# Substitutions in a minibinder against a glycerophosphoryl diester phosphodiesterase

The target is glycerophosphoryl diester phosphodiesterase from Rhodospirillales.

Target sequence: MAPPPFVIGHRGACGQAPENTLGSIRKAATLGLRWVEFDAMLSADDTIILFHDDKLDRITGTKGLTAETSFEALRLLDAGGRFSSRYAGEQIPSLMQAFALLDNLGLGAVVEIKPSQGRGSETGARVAAAVRDHWPATLPQPIISSFNEDGLAQARDLAPHIPRALNLYKNLDGWLDKLNEFDCLALHCKENLVDQAAVETVLRAGYAMRCFTVNDPVRASELKSWGVASVFTDFPDRLDGLL

Starting binder sequence: VDDDDDLDSDEREFQREEYYQDFALYYLARRLELEEEGASPEELAEDDEELMSNFRDQFTEDELREMLRALQ

Folding the sequences together gives this model.
């Protein structure tokens, strides 16, 4: 099975299309990406959707909480017009819509479990089951990632064959024990936590390291030279020589 | 659970960095489209106000105007 590529598009290609939309995933493919990352949350009626925030307003201009809004209502919102009028009418997609598009485009993915507050276990369980049961068999195996340890525990238990990664953004304290606890294959961390010694230590322990969010090609090249397996970027076009 | 009590300074700074990057991304995408369509200076200014209003939950008015000036 081919490993994930060095450059992975963050929330699709969110520098050039609205984040966490089918339009952003299509943009990523047009830019030559082979993998994307996106966030998976639950609606009020437990539909898995692509979305990042607890609140609806940044993306849609609508007041409200994502976890308190049904998928039928979410589909009526405009998830692209605030990004630019070129994307007016872009909808919040379901995870299943995203899987169908990835299959059509031949794209792999990092699926991030992004729970609303207090819903870590529930979100992890539903996302893991959906990946286990519905990930397109024609695509390379995905990675499930999360900052949320309850969600990772559910993914470990319900989809043990699907690779997992732990996300860290504050510091790397306890990374090895946590990777072992959740049976992860990789550590995904904020790029400013990472120096060459950290990469060497993680690789020597037998794990892959990926970094977010890396938009500077000089920094991306440095991380690659240390053995970082992938970077997540908003601007794949800035990293064209590293695709 | 009280969401404000769960945030620490590193988490707040990480969130603000993400929102600032979004503001910059949206500004550039919107400006490119409006200029391609021949938008007047008045239309560009109206769009700047709309963009700032979209981020008022994350930034103060003074911060938004400074962020906008930095991109222009």
């Amino acid at each position: 099975m081919a490993p994930p590529p060095f450059v992975i598009g963050h929330r699709g290609a969110c520098g050039q299309a609205p984040e966490n939309t089918l339009g952003s995933i299509r943009k990523a493919a047009t830019l030559g990406l082979r993998w994307v990352e996106f966030d998976a949350m639950l609606s009020a009626d437990d539909t898995i959707i692509l979305f990042h925030d607890d609140k609806l307003d940044r993306i849609t201009g609508t007041k409200g909480l994502t976890a308190e809004t049904s998928f039928e209502a979410l589909r009526l919102l405009d998830a692209g017009g605030r990004f630019s009028s070129r994307y007016a009418g872009e909808q919040i997609p379901s995870l299943m819509q995203a899987f169908a598009l990835l299959d059509n485009l031949g794209l792999g993915a990092v699926v991030e479990i992004k729970p609303s507050q207090g819903r870590g276990s529930e979100t992890g369980a539903r996302v893991a089951a959906a990946v286990r049961d519905h990930w397109p068999a024609t695509l390379p195996q995905p990675i499930i990632s999360s900052f949320n340890e309850d969600g990772l525990a559910q993914a470990r238990d319900l989809a043990p064959h699907i690779p997992r990664a732990l996300n860290l953004y504050k510091n790397l304290d306890g990374w090895l024990d946590k990777l072992n606890e959740f049976d992860c294959l990789a550590l995904h961390c904020k790029e400013n936590l990472v120096d060459q010694a950290a990469v060497e230590t993680v690789l020597r322990a037998g794990y892959a390291m990926r970094c977010f969010t890396v938009n500077d090609p000089v920094r991306a090249s440095e991380l690659k030279s240390w053995g970082v397996a992938s970077v997540f970027t908003d601007f794949p076009d800035r990293l064209d020589g590293l695709l | 659970v009280d969401d404000d009590d769960d945030l620490d300074s590193d988490e707040r700074e990480f969130q603000r960095e993400e929102y600032y990057q979004d503001f910059a991304l949206y500004y550039l995408a919107r400006r490119l489209e409006l200029e391609e369509e021949g938008a007047s200076p008045e239309e560009l200014a109206e769009d700047d106000e709309e963009l700032m209003s979209n981020f008022r939950d994350q930034f103060t008015e003074d911060e938004l105007r400074e962020m906008l000036r930095a991109l222009q």

All structures and effects on binding are computational predictions, plausible estimates rather than measurements.

## 1. F14L, A29W and R30N

Three substitutions alter the binder's first helix, where Phe14 contacts target Tyr169 and Phe212, Ala29 meets target Phe83, and Arg30 hydrogen-bonds to the backbone of target Arg82. Together they are predicted to impair binding, and the starting design remains the parent sequence. The variant has no reliable placement on the target, and no single substitution can be blamed.

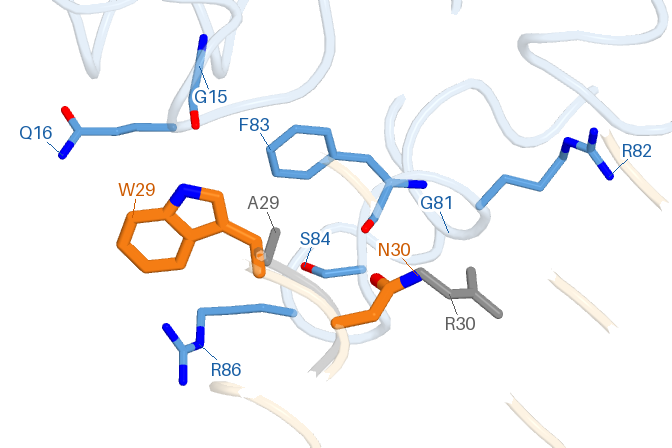
A29W and R30N, overlaid on the starting pose near target Arg82 and Phe83, with old side chains gray, new ones orange and target residues blue. Here and below, any dashes link polar atoms that lie close in one sampled model; the text goes by what most predictions agree on, which may be fewer bonds.

## 2. L28R

Binder Leu28, in the first helix, has no persistent target contact. Arginine here is favored by the calculation, and L28R joins the parent sequence. The longer side chain reaches target Phe235, which may outweigh its proximity to the positive charge of target Arg238.

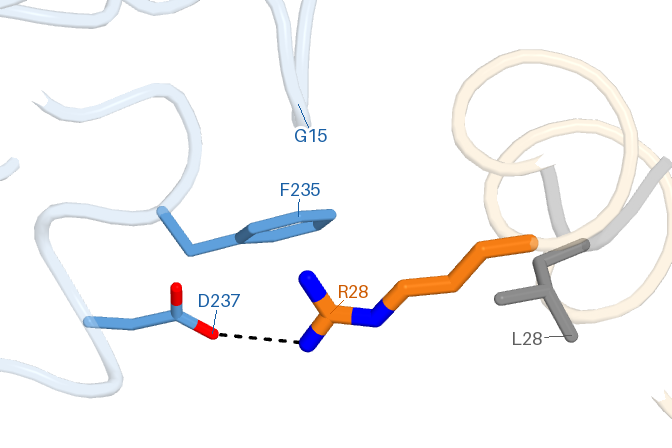
L28R with target Gly15, Phe235 and Asp237.

## 3. L25W

Tryptophan replaces binder Leu25, which nestles against target Cys14, Gly15, Asp234 and Phe235. The substitution is predicted to be highly damaging and is dropped. No dependable binding mode emerges, suggesting that the indole ring is too large for this site.

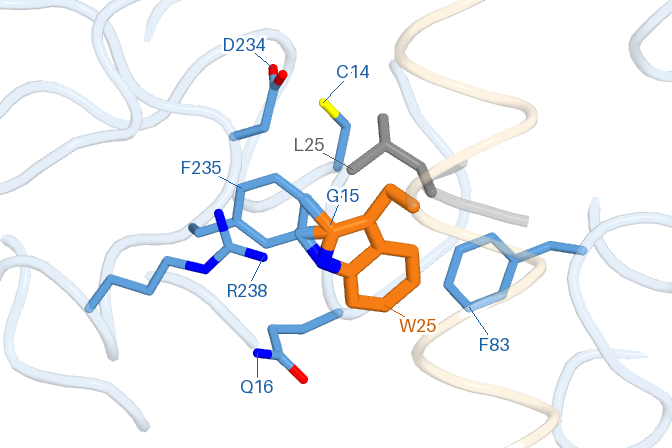
L25W among target Cys14, Gly15, Asp234 and Phe235.

## 4. R30W

Binder Arg30, here changed to tryptophan, hydrogen-bonds to the backbone of target Arg82 and leans on target Phe83. The predicted effect is strongly negative, so arginine stays. The binder's position becomes uncertain, perhaps because a rigid ring cannot reproduce the backbone bond made by a long, flexible donor.

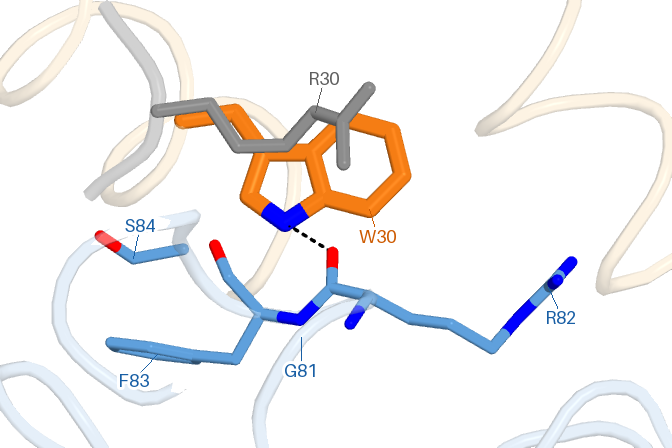
R30W beside target Gly81, Arg82 and Phe83.

## 5. F14W

This design enlarges binder Phe14, which sits among target Phe147, Tyr169, Lys190 and Phe212. The calculation disfavors it, and the parent sequence stands. Tryptophan keeps the same partners, but binder Glu33, far along the helix, loses contact with target Arg86. Accommodating the larger ring may shift the helix.

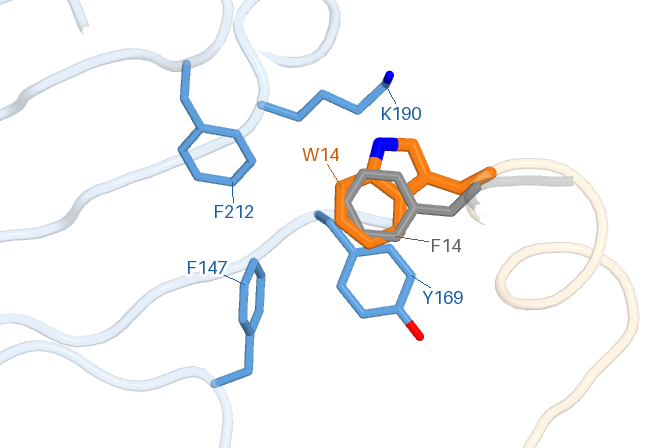
F14W among target Phe147, Tyr169, Lys190 and Phe212.

## 6. R30F

Phenylalanine takes the place of binder Arg30, the partner of target Phe83 and the Arg82 backbone. This is predicted to destabilize the complex severely and is not retained. As with tryptophan, the binder cannot be placed reliably. Phenylalanine has no side-chain donor, supporting the inference that an aromatic surface cannot replace the hydrogen bond.

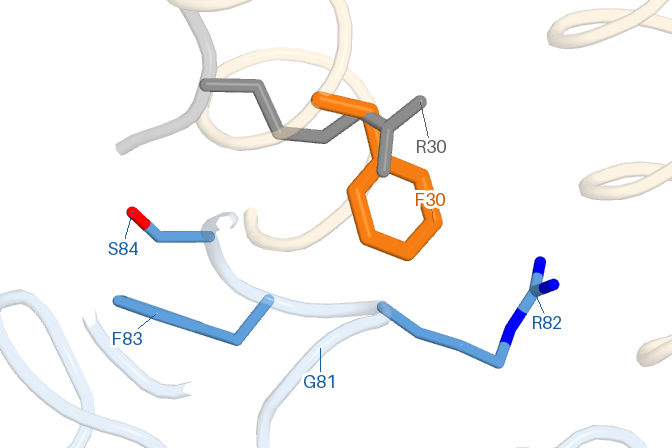
R30F near target Arg82, Phe83 and Ser84.

## 7. Q58F

In the binder's second helix, Gln58 makes no lasting contact with the target. Phenylalanine is predicted to improve binding greatly, and Q58F is carried forward. The ring rests against target Arg58, where it may gain from burial and a cation–π interaction. Elsewhere, binder Tyr19 gains a hydrogen bond to target Asp53, while binder Glu33 loses contact with target Arg86.

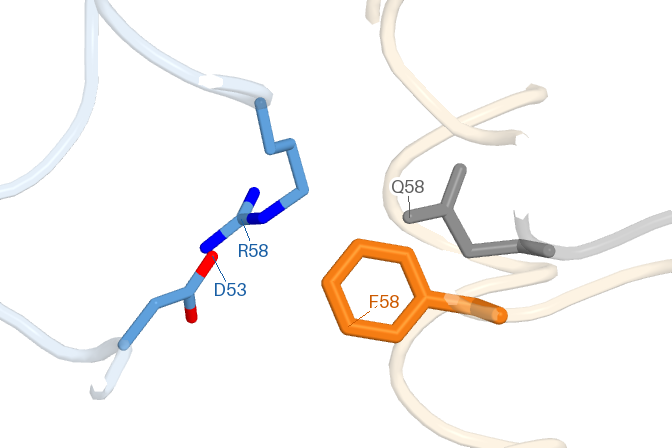
Q58F with target Asp53 and Arg58.

## 8. A29I

Isoleucine replaces binder Ala29, whose methyl group lies against target Phe83. The design is strongly disfavored by the calculation and set aside. Ile29 still meets that ring, but binder Leu25 loses target Cys14 and Asp234, binder Glu33 shifts its packing from target Ser85 to Ser84, and binder Asp57 reaches target Lys55. The branched side chain probably wedges the helix out of position.

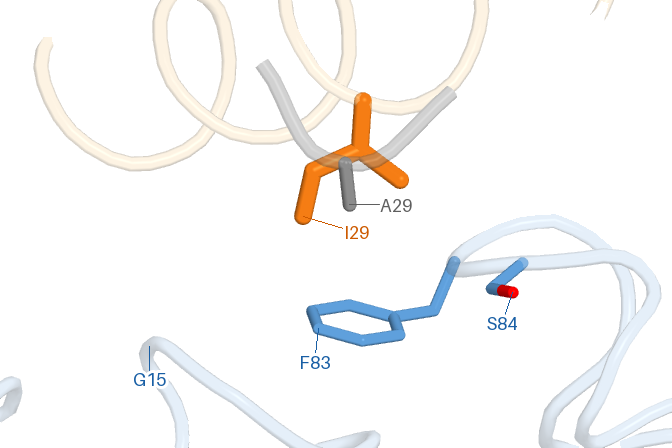
A29I near target Gly15, Phe83 and Ser84.

## 9. D22M, E37K and F58Y

Binder Asp22 forms salt bridges with target Arg11 and Arg58, close to the like charge of target Glu19. Binder Glu37 grazes target Ser85, and binder Phe58 lies against target Arg58. Replacing all three is predicted to be tolerated, without gain, so the parent sequence is kept.

Met22 makes only glancing contacts, Tyr58 brushes target Asp53, and Lys37 hydrogen-bonds to target Ser85. Binder Glu33 loses its bond to target Ser84. Relief of repulsion and the new bond may offset the losses, but the contributions cannot be separated.

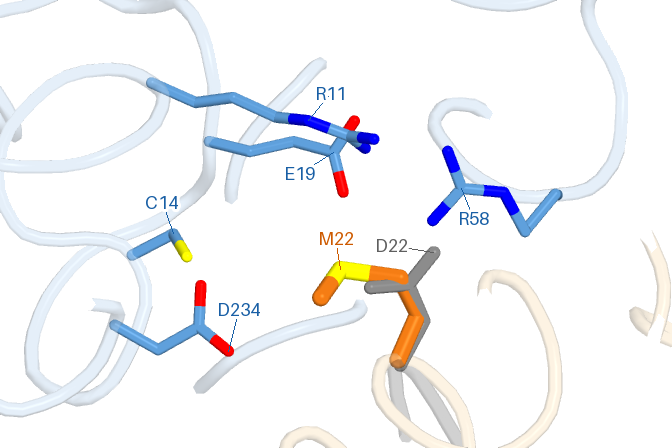
D22M among target Arg11, Glu19 and Arg58.

## 10. Y26W

Binder Tyr26, which contacts target Arg82 and Phe83, becomes tryptophan. The predicted effect is neutral, and the parent sequence is unchanged. The indole keeps both partners and also reaches target Ile59, so the site appears to have room, although filling it brings no clear benefit alone.

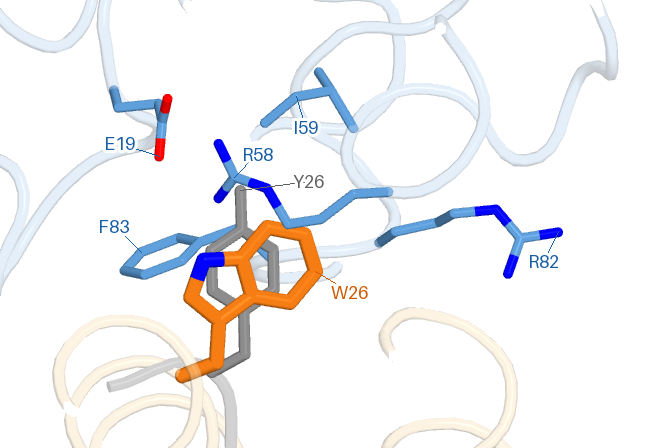
Y26W with target Ile59, Arg82 and Phe83.

## 11. Y19R, Y26Q and E37K

Binder Tyr19 hydrogen-bonds to target Asp53 and contacts target Arg58, binder Tyr26 lies against target Arg82 and Phe83, and binder Glu37 skims target Ser85. The combined substitutions are predicted to impair binding sharply and are discarded. No trustworthy arrangement of the complex results. Losing both aromatic rings is a plausible cause, though no substitution is isolated.

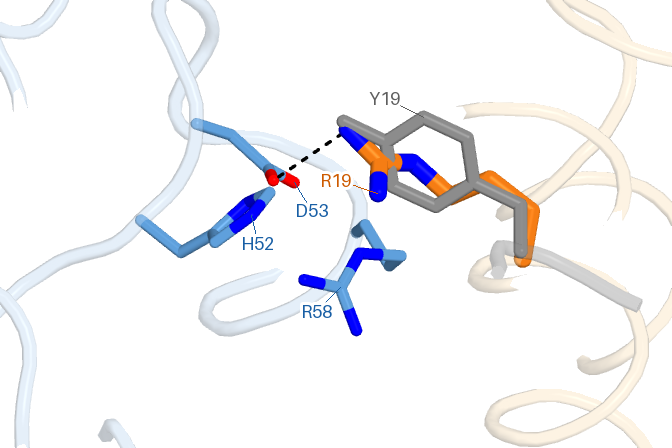
Y19R near target His52, Asp53 and Arg58.

## 12. D10K

This substitution reverses the charge of binder Asp10, which forms a salt bridge with target Lys170. It is predicted to destabilize the complex, and aspartate is retained. Lys10 still touches that lysine, and binder Glu33 gains packing against target Ser84. The penalty likely comes from exchanging an ion pair for neighboring positive charges.

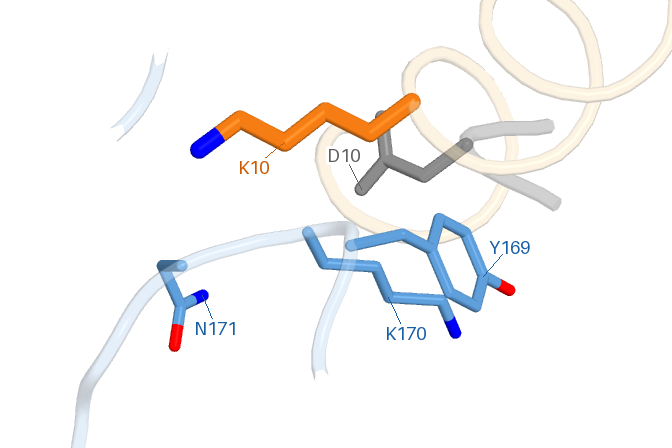
D10K beside target Tyr169, Lys170 and Asn171.

## 13. Y19K

Lysine replaces binder Tyr19, the partner of target Asp53 and Arg58. The calculation neither favors nor disfavors the change, which is not adopted. Lys19 forms a salt bridge with target Asp53 but lies against the positive target Arg58, so attraction and repulsion may cancel. Binder Glu33 and Asp57 also gain packing against target Ser84 and Lys55, respectively.

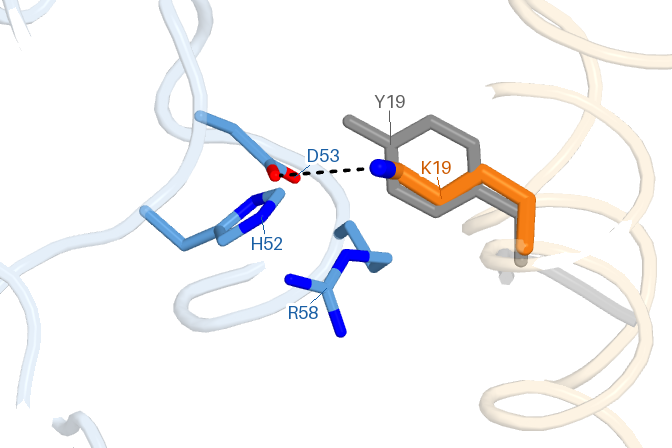
Y19K with target His52, Asp53 and Arg58.

## 14. Q21R, L25N and Y26W

Binder Gln21 has no regular target partner, binder Leu25 contacts target Cys14, Asp234 and Phe235, and binder Tyr26 meets target Arg82 and Phe83. Substituting them together is predicted to be advantageous, and all three changes enter the parent sequence.

Arg21 reaches target Thr213. Asn25 fits against target Gly15 and Phe235 and hydrogen-bonds to target Asp234, while Trp26 spans target Arg58, Ile59, Arg82 and Phe83. Because Y26W alone is neutral, the gain probably involves one or both of the other substitutions.

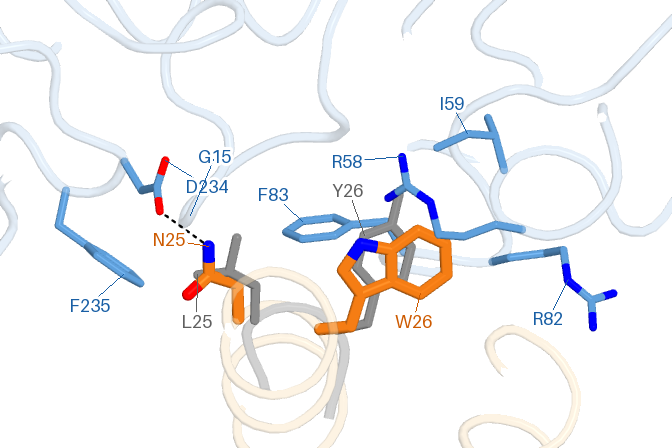
L25N and Y26W with target Ile59, Phe83, Asp234 and Phe235.

## 15. M52A

Binder Met52, in the second helix, has no sustained target contact. Shortening it to alanine is predicted to be tolerated but offers no advantage, so methionine stays. Ala52 likewise has no steady partner, which probably explains the indifference. Binder Trp26 loses contact with target Arg58 at no evident cost.

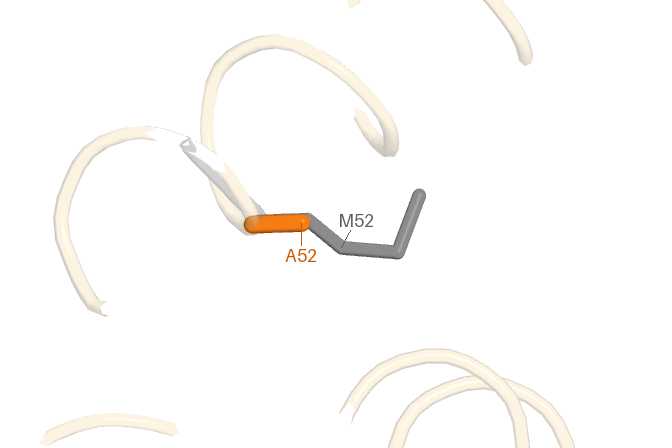
M52A, with no target residue near enough to be drawn.

## 16. E33D

Aspartate replaces binder Glu33, which hydrogen-bonds to target Ser84 and Ser85, including the latter's backbone, and contacts target Arg86. Predicted binding is essentially unchanged, and the parent sequence stands. Asp33 preserves the hydrogen bonds and adds a salt bridge with target Arg86, perhaps balancing its lost packing against target Ser85.

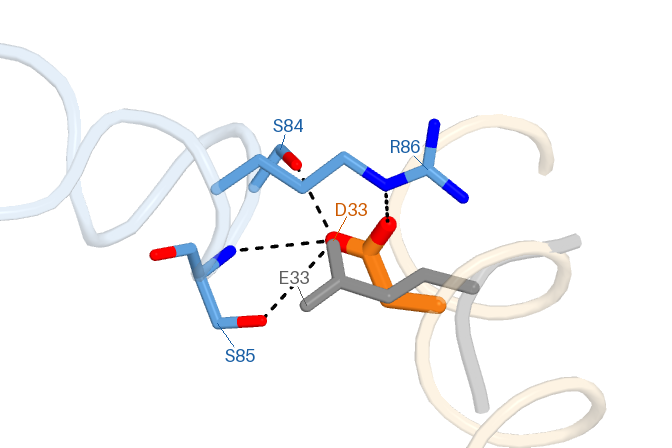
E33D beside target Ser84, Ser85 and Arg86.

## The best design and what the predictions favor

Design 14 is the best overall. It carries Q21R, L25N, Y26W, L28R and Q58F, and is predicted to bind far better than the starting design, with a confidently modelled interface.

Final binder sequence: VDDDDDLDSDEREFQREEYYRDFANWYRARRLELEEEGASPEELAEDDEELMSNFRDFFTEDELREMLRALQ

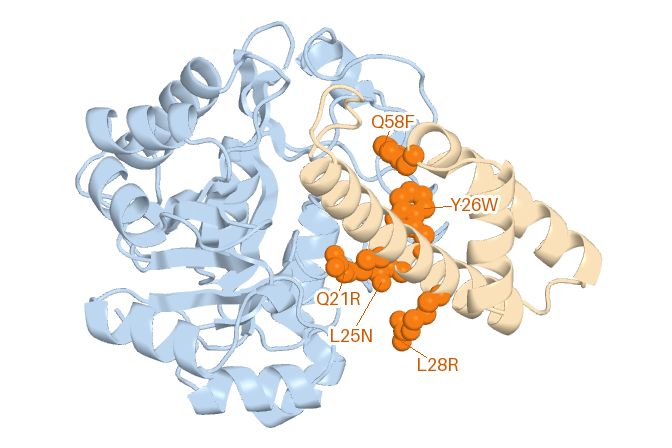
The final complex, with the target pale blue, the binder pale orange and side chains that differ from the start as orange spheres.

The binder's first helix carries most of the modelled interface. Along it, the predictions favor an acid at position 10 facing target Lys170, phenylalanine at 14 in the target's aromatic cluster, alanine at 29 against target Phe83, and arginine at 30 reaching the backbone of target Arg82. Binder Glu17 and Glu18 pair with target Lys190 and Arg11, although neither is tested by substitution.

Each predicted gain includes a binder position that previously lacked a steady contact. The largest comes from phenylalanine at 58 in the second helix, against target Arg58. Arginine at 28 is also favored, though its contact with target Phe235 is absent from the final model, leaving the reason uncertain. Binder Arg21, Asn25 and Trp26 are favored as a group. Binder position 19 accepts tyrosine or lysine as a partner for target Asp53, and position 33 accepts either acid.

The predictions argue against added bulk at binder positions 14, 25 and 29, aromatic residues at 30, and a positive charge at 10.